Mutations in a minibinder designed against a YtkA-like protein

The target is a YtkA-like protein from Flavobacteriaceae, or possibly one domain of it, and the binder is a helical miniprotein of 65 residues. All structures and outcomes here are computed predictions, not laboratory measurements.

Target sequence: MYKTIIMCLALISLASCVQEEHLKTVTFKVDMTNIEPVSQVGVKGEFTNPPWKEILPLTDTNNDGIYELTVSQTTAVSTVEFKFVHNGVYELSGKNNRALHFEYKPETLMYEGVFDNPDAKQTTK

Starting binder sequence: PEEIERFYENLPVPASMSASQFEQQIDELETFAERQIEDEEELEELMEEYRERLERRLEELRRRR

Predicted complex (target, then binder):
């Protein structure tokens, strides 16, 4: 009796170890041209550390008003939520978080949006 | 204080809220409150109260289902 129960518990444990993590490289682009003046642009989300506490800064290297950041992380999740911030203040007040959707494989992705506008485009590079 | 309470009342709180969404809502409220409360101890106490209130609100919503 005990040996059968132990064997069943062991099988359950083995099944829980099957999930594989994959590298995700994401480039965030947020259009800040609807904001004047623009200052500290960042992103907070489930992928920050701690989640939702750390602000990852975006930069506008080419001075076109589009702020960018590339983040790489290994994960097994299929979805992560986030929002952009300006001077530490969240966009889309009172509205749903943005989301990235992942395939079960290594991916390089781009997420393009406009600050304070829920419309966005996720593309695979 | 009255602006912070109004902000709290307008937060989207579905009964199905995940743990991650809960932490985001609390952080969004805290970010708003930080602009109005300079004393870190006062802010920390207020945020603990709002966290407890949100937890209680979620419990009530889930029980009504």
């Amino acid at each position: 009796m005990y040996k059968t129960i132990i064997m069943c518990l062991a099988l359950i444990s083995l099944a829980s170890c099957v999930q594989e993590e994959h590298l995700k490289t994401v480039t965030f682009k947020v259009d800040m041209t609807n904001i004047e003046p623009v200052s500290q642009v960042g992103v907070k989300g489930e992928f920050t550390n701690p989640p939702w506490k750390e602000i990852l800064p975006l930069t506008d290297t080419n001075n076109d008003g589009i702020y960018e950041l590339t983040v790489s992380q290994t994960t097994a999740v299929s979805t992560v939520e986030f929002k952009f911030v300006h001077n530490g203040v969240y966009e889309l007040s009172g509205k749903n978080n943005r989301a990235l959707h992942f395939e079960y494989k290594p991916e390089t992705l781009m997420y393009e949006g406009v600050f304070d506008n829920p419309d966005a485009k996720q593309t695979t590079k | 204080p009255e602006e912070i309470e109004r902000f709290y009342e307008n937060l989207p709180v579905p009964a199905s809220m995940s743990a991650s969404q809960f932490e985001q809502q609390i952080d969004e409220l805290e970010t708003f409150a930080e602009r109005q409360i300079e004393d870190e101890e006062e802010l920390e106490e207020l945020m603990e109260e709002y966290r407890e209130r949100l937890e209680r609100r979620l419990e009530e919503l889930r029980r009504r289902r």

The site on the target combines strand residues Lys44, Glu81 and Lys83 with loop residues Glu46, Trp52, Lys53, Gly88, Tyr90 and Ser93 through Asn97. The starting binder meets it mainly through helix 2, which bears Ser20, Gln24, Asp27, Glu28, Glu30 and Arg35, while its loop residue Pro12 rests against target Gly94. Each mutant is made from and compared with the current lead, initially the starting design.

The mutant carrying Q24F and E28Q is strongly disfavored by the calculation. In the lead, binder Gln24 lies against target Trp52 and Asn97, while binder Glu28 forms a salt bridge with target Lys83 and touches Tyr90. The mutations add a rigid ring and remove a charge, and no reliable bound arrangement emerges. Either could be responsible.

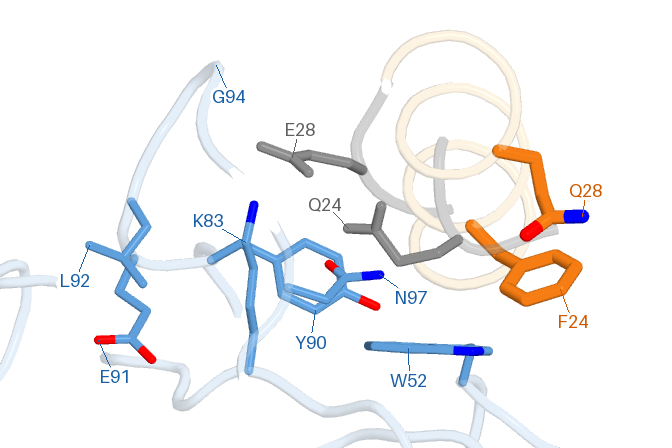
Q24F and E28Q near target Trp52, Lys83, Tyr90 and Asn97, with old side chains gray, new ones orange and target residues blue. Throughout, dashed lines are the polar contacts of just the one model drawn; the text follows the consensus of the predictions, so the two can differ.

With Q24N, predicted binding is reduced, and the binder's placement becomes uncertain. Asparagine keeps the amide of glutamine but is one methylene shorter, which suggests that reaching target Trp52 and Asn97 takes more than the right functional group.

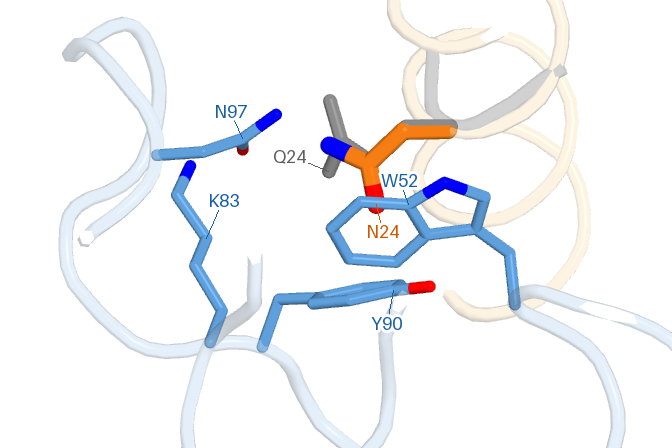
Q24N laid onto the lead's pose, with target Trp52, Lys83, Tyr90 and Asn97.

Combining S20W with Q24L gives a mutant that ranks far lower. Binder Ser20 hydrogen-bonds to target Glu46 and Trp52 in the lead. Tryptophan replaces its small hydroxyl with a bulky ring, and leucine strips the amide from position 24. Crowding or lost polarity might explain why no dependable complex is found.

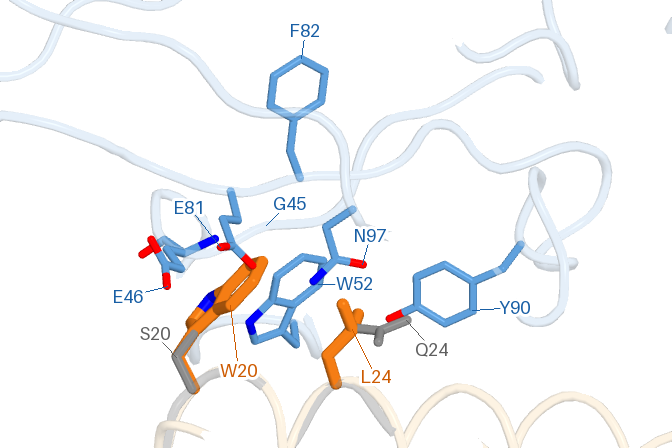
S20W and Q24L overlaid on the lead's pose, near target Glu46, Trp52, Tyr90 and Asn97.

E28W makes the modelled interaction much weaker. Tryptophan could in principle stack on target Tyr90, but it cannot pair with Lys83 as the glutamate does. The binder has no well-defined position, so any such stacking apparently fails to compensate.

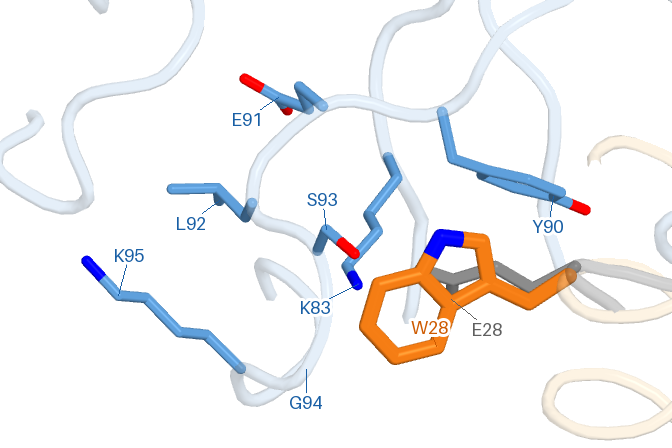
E28W placed on the lead's pose, beside target Lys83, Tyr90 and Ser93.

Predicted binding is greatly reduced when D27Q and E30S are made together. Binder Asp27 forms salt bridges with target Lys44 and Lys53 and hydrogen-bonds to Tyr90, and binder Glu30 also pairs with Lys53. Neutralizing both plausibly leaves these lysines without partners and the binder unsettled, although the two losses cannot be separated.

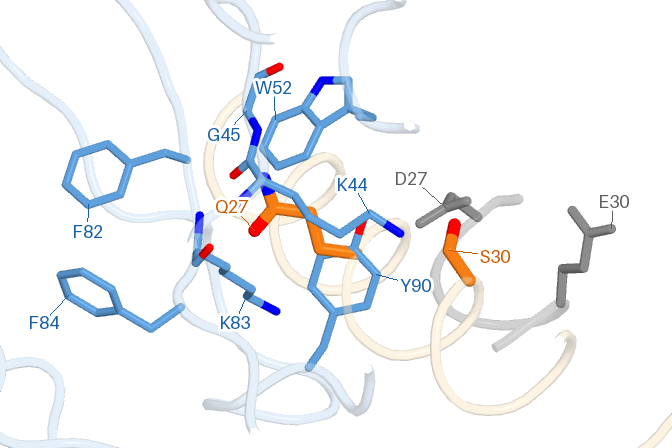
D27Q and E30S superposed on the lead's pose, with target Lys44, Trp52, Lys83 and Tyr90.

The E28F mutant ranks well below the lead and docks in no trustworthy way. Phenylalanine is smaller than tryptophan but has no polar group at all. The aromatic surface of target Tyr90 seems insufficient to make this a hydrophobic site.

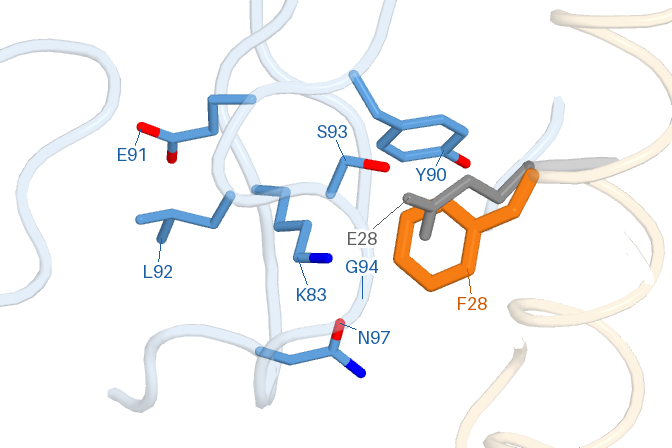
E28F laid onto the lead's pose, near target Lys83, Tyr90 and Ser93.

The calculation heavily disfavors S20V paired with E28K. Valine removes the binder hydroxyl that bonds to target Glu46 and Trp52, and lysine puts a positive charge where the binder faces target Lys83. Repulsion is a reasonable guess, but the pose is too uncertain to show it, and valine may contribute.

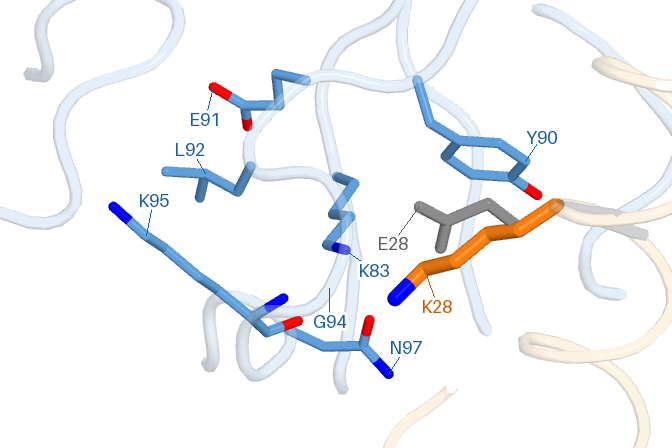
E28K overlaid on the lead's pose, with target Lys83, Tyr90 and Lys95.

For Q24H, the modelled interaction is much weaker. Histidine can donate and accept hydrogen bonds, as glutamine can, yet no clear binding mode remains. Its short, rigid side chain may fit target Trp52 and Asn97 less well than a flexible one.

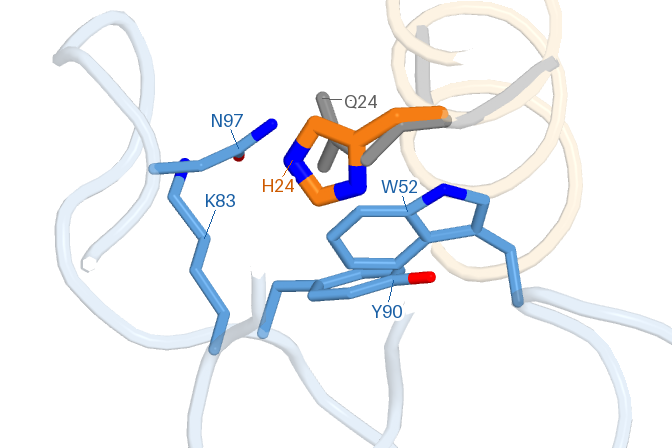
Q24H placed on the lead's pose, among target Trp52, Lys83, Tyr90 and Asn97.

Q21Y ranks far lower than the lead. Binder Gln21, also in helix 2, only grazes target Glu81, so the loss of that contact hardly explains why the complex becomes ill defined. The tyrosine ring may be too large for this edge of the site.

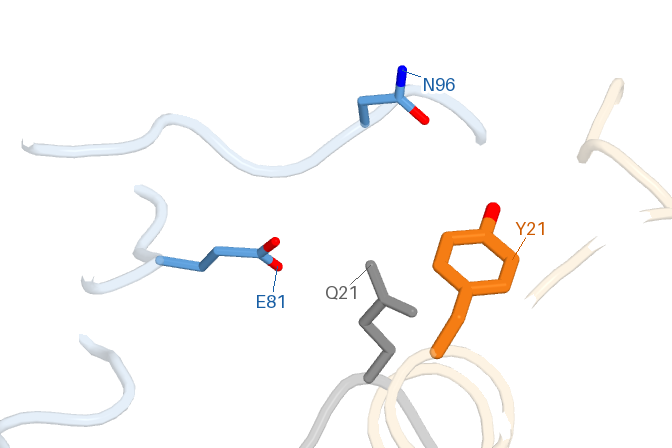
Q21Y superposed on the lead's pose, next to target Glu81 and Asn96.

With E28G, predicted binding drops sharply and the binder is not placed with any certainty. Glycine offers nothing to target Lys83 or Tyr90 and can also loosen a helix. Since removing the side chain is harmful too, excess bulk is unlikely to be the whole problem at position 28.

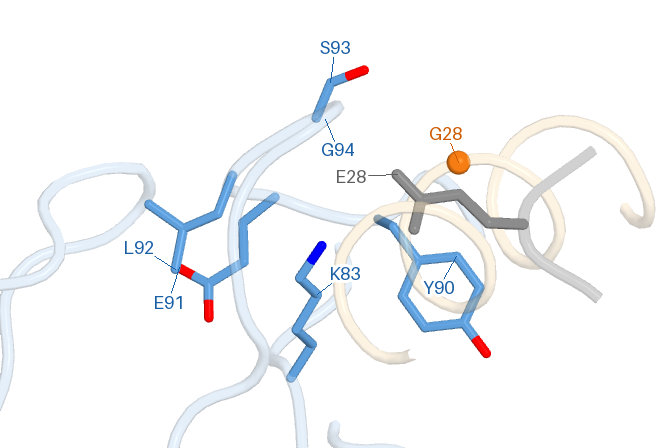
E28G laid onto the lead's pose, opposite target Lys83, Tyr90 and Ser93.

E28H is strongly disfavored, again without a credible bound structure. Histidine is polar but carries no negative charge to offer target Lys83, so polarity alone does not appear to substitute for glutamate.

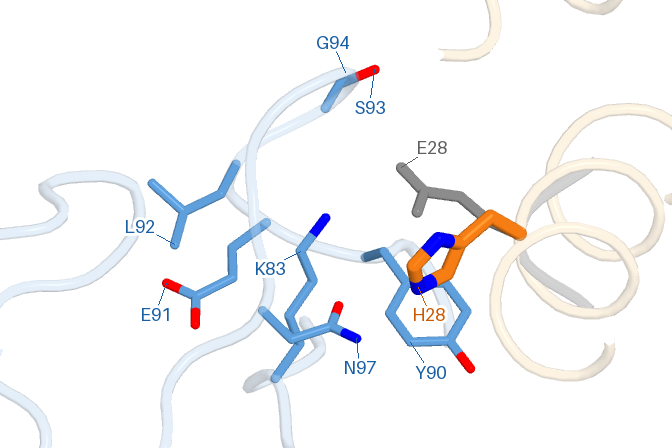
E28H overlaid on the lead's pose, near target Lys83, Tyr90 and Ser93.

In the mutant with Q21F and E28V, the modelled interaction gets far weaker. A ring replaces the binder amide near target Glu81, and a short, branched hydrocarbon replaces the acid near Lys83. Both resemble earlier disfavored mutations, and the unresolved pose singles out neither.

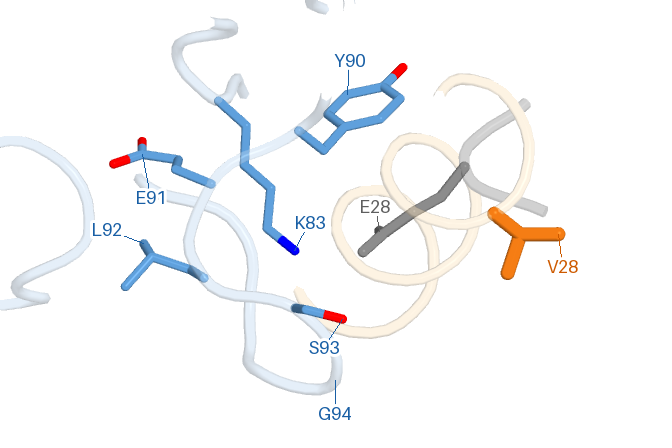
E28V placed on the lead's pose, with target Lys83, Tyr90 and Ser93.

Predicted binding is much reduced by Q24Y. Although target Trp52 and Tyr90 are nearby, another aromatic ring yields no convincing complex, even with a hydroxyl attached. As with histidine, shape is a likely obstacle.

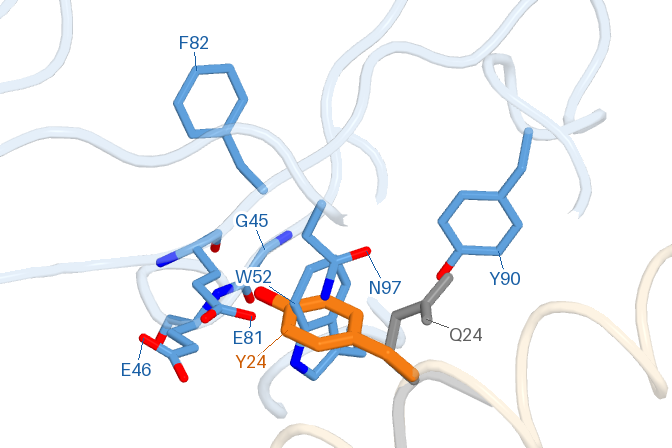
Q24Y superposed on the lead's pose, near target Trp52, Tyr90 and Asn97.

Q24T together with D27Y ranks far lower. Threonine shortens the binder's reach toward target Trp52 and Asn97, while tyrosine removes the charge that engages Lys44 and Lys53. Either change could account for the lack of a settled arrangement.

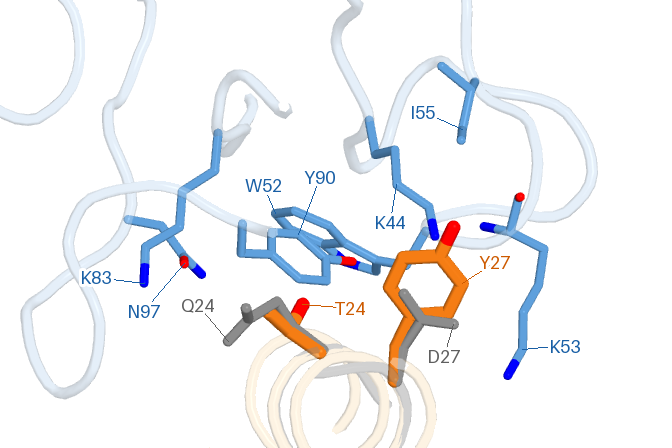
Q24T and D27Y laid onto the lead's pose, with target Lys44, Trp52, Lys53 and Tyr90.

The combination of S20Q and D27E is disfavored by a wide margin, and its docking is unreliable. Both mutations keep polar character but lengthen the side chain. Glutamate may overshoot the position that aspartate holds among target Lys44, Lys53 and Tyr90, or glutamine may crowd Glu46 and Trp52.

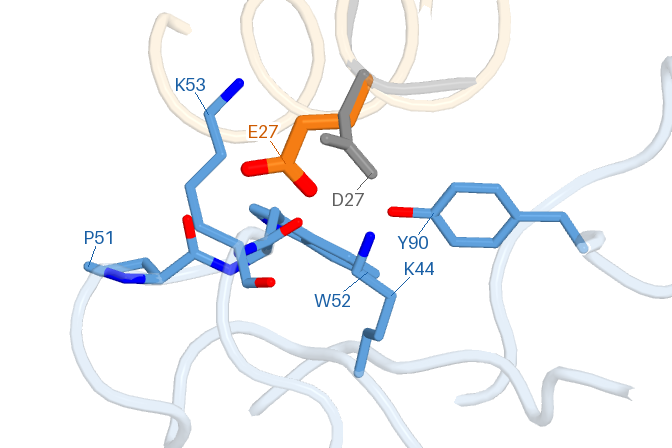
D27E overlaid on the lead's pose, among target Lys44, Trp52, Lys53 and Tyr90.

With L61A, predicted binding is greatly improved, and this mutant becomes the current lead. Position 61 is in binder helix 3, where neither leucine nor alanine makes steady contact with the target. The interface nevertheless shifts: binder Gln24 now also packs against target Lys83 and Tyr90, and binder Glu28 trades its salt bridge with Lys83 for a hydrogen bond to Ser93. The smaller residue may let the helices settle differently, but the contacts do not establish a cause. The shift also suggests that Glu28 is useful for more than that salt bridge.

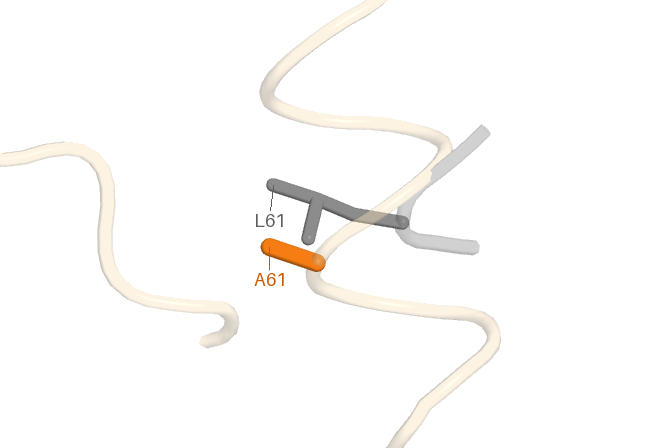
L61A, with no target residue close enough to be drawn.

Adding S20G and Q25H gives a mutant that ranks higher, and both are carried forward with L61A in the current lead. Position 20 gives up its hydrogen bonds to target Glu46 and Trp52, and the glycine backbone bonds to Asn97 instead. Position 25, also in helix 2, has no lasting target contact before or after. Elsewhere, binder Ser18 gains a hydrogen bond to target Glu81, binder Gln21 settles against target Asn96, and binder Glu23 meets target Trp52, while binder Arg35 loses a hydrogen bond to the backbone of target Asn87. Glycine may allow this end of the helix to nestle closer, but neither mutation is tested alone.

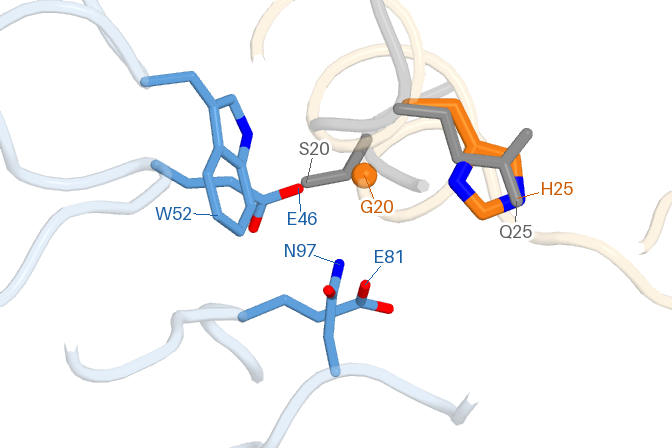
S20G and Q25H, with target Glu46, Trp52, Glu81 and Asn97.

When Q24G and E55Q are introduced, the modelled interaction gets much weaker, and neither is retained. Binder Gln24 packs against target Trp52, Lys83, Tyr90 and Asn97, whereas glycine only brushes Trp52. Binder Gln21 also loses its hold on target Asn96 and Asn97. Binder Glu28 regains the Lys83 salt bridge and adds contacts with Ser93 and the Gly94 backbone, evidently without making up the difference. Position 55, in helix 3, stays out of steady contact, so Q24G is the likelier cause, although L61A shows that remote mutations can matter.

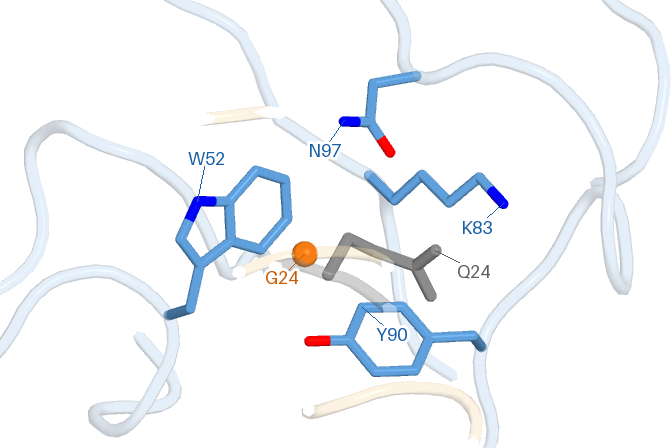
Q24G, surrounded by target Trp52, Lys83, Tyr90 and Asn97.

The best design overall carries S20G, Q25H and L61A. It ranks far higher than the starting design, and its interface is predicted with confidence.

Final binder sequence: PEEIERFYENLPVPASMSAGQFEQHIDELETFAERQIEDEEELEELMEEYRERLERRLEEARRRR

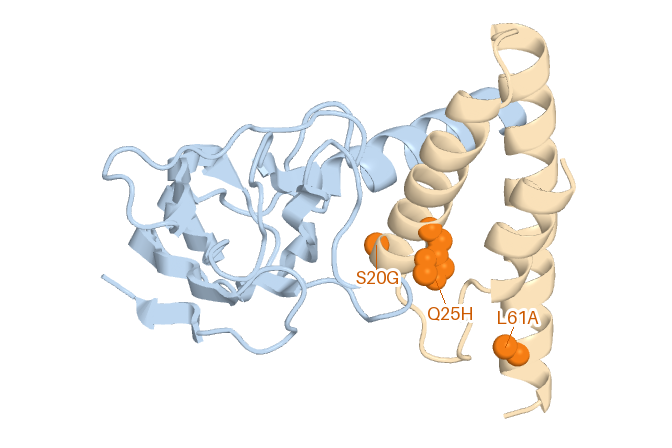
The whole final complex, with the target pale blue, the binder pale orange and side chains that differ from the start as orange spheres.

For this target, the predictions favor a largely polar helix centered on binder positions 24, 27 and 28. Position 24 is best served by glutamine, long and flexible enough to lie among target Trp52, Lys83, Tyr90 and Asn97. Glutamate suits position 28, against target Tyr90 and Ser93, even without a salt bridge to Lys83. Aspartate at 27 and glutamate at 30 complement target Lys44 and Lys53, although these positions are only changed in double mutants.

Toward the start of the helix, the favored design has serine at 18 for target Glu81, glutamine at 21 for Glu81, Asn96 and Asn97, and glutamate at 23 against Trp52, with the loop proline at 12 on Gly94. Position 20 appears to want a very small residue, though that evidence also comes from paired mutations. The calculations argue against aromatic rings at 21, 24 and 28, against shortening residue 24, and against removing the acidic side chains that face the target's lysines. They also favor alanine over leucine at 61, so positions away from the interface deserve attention too.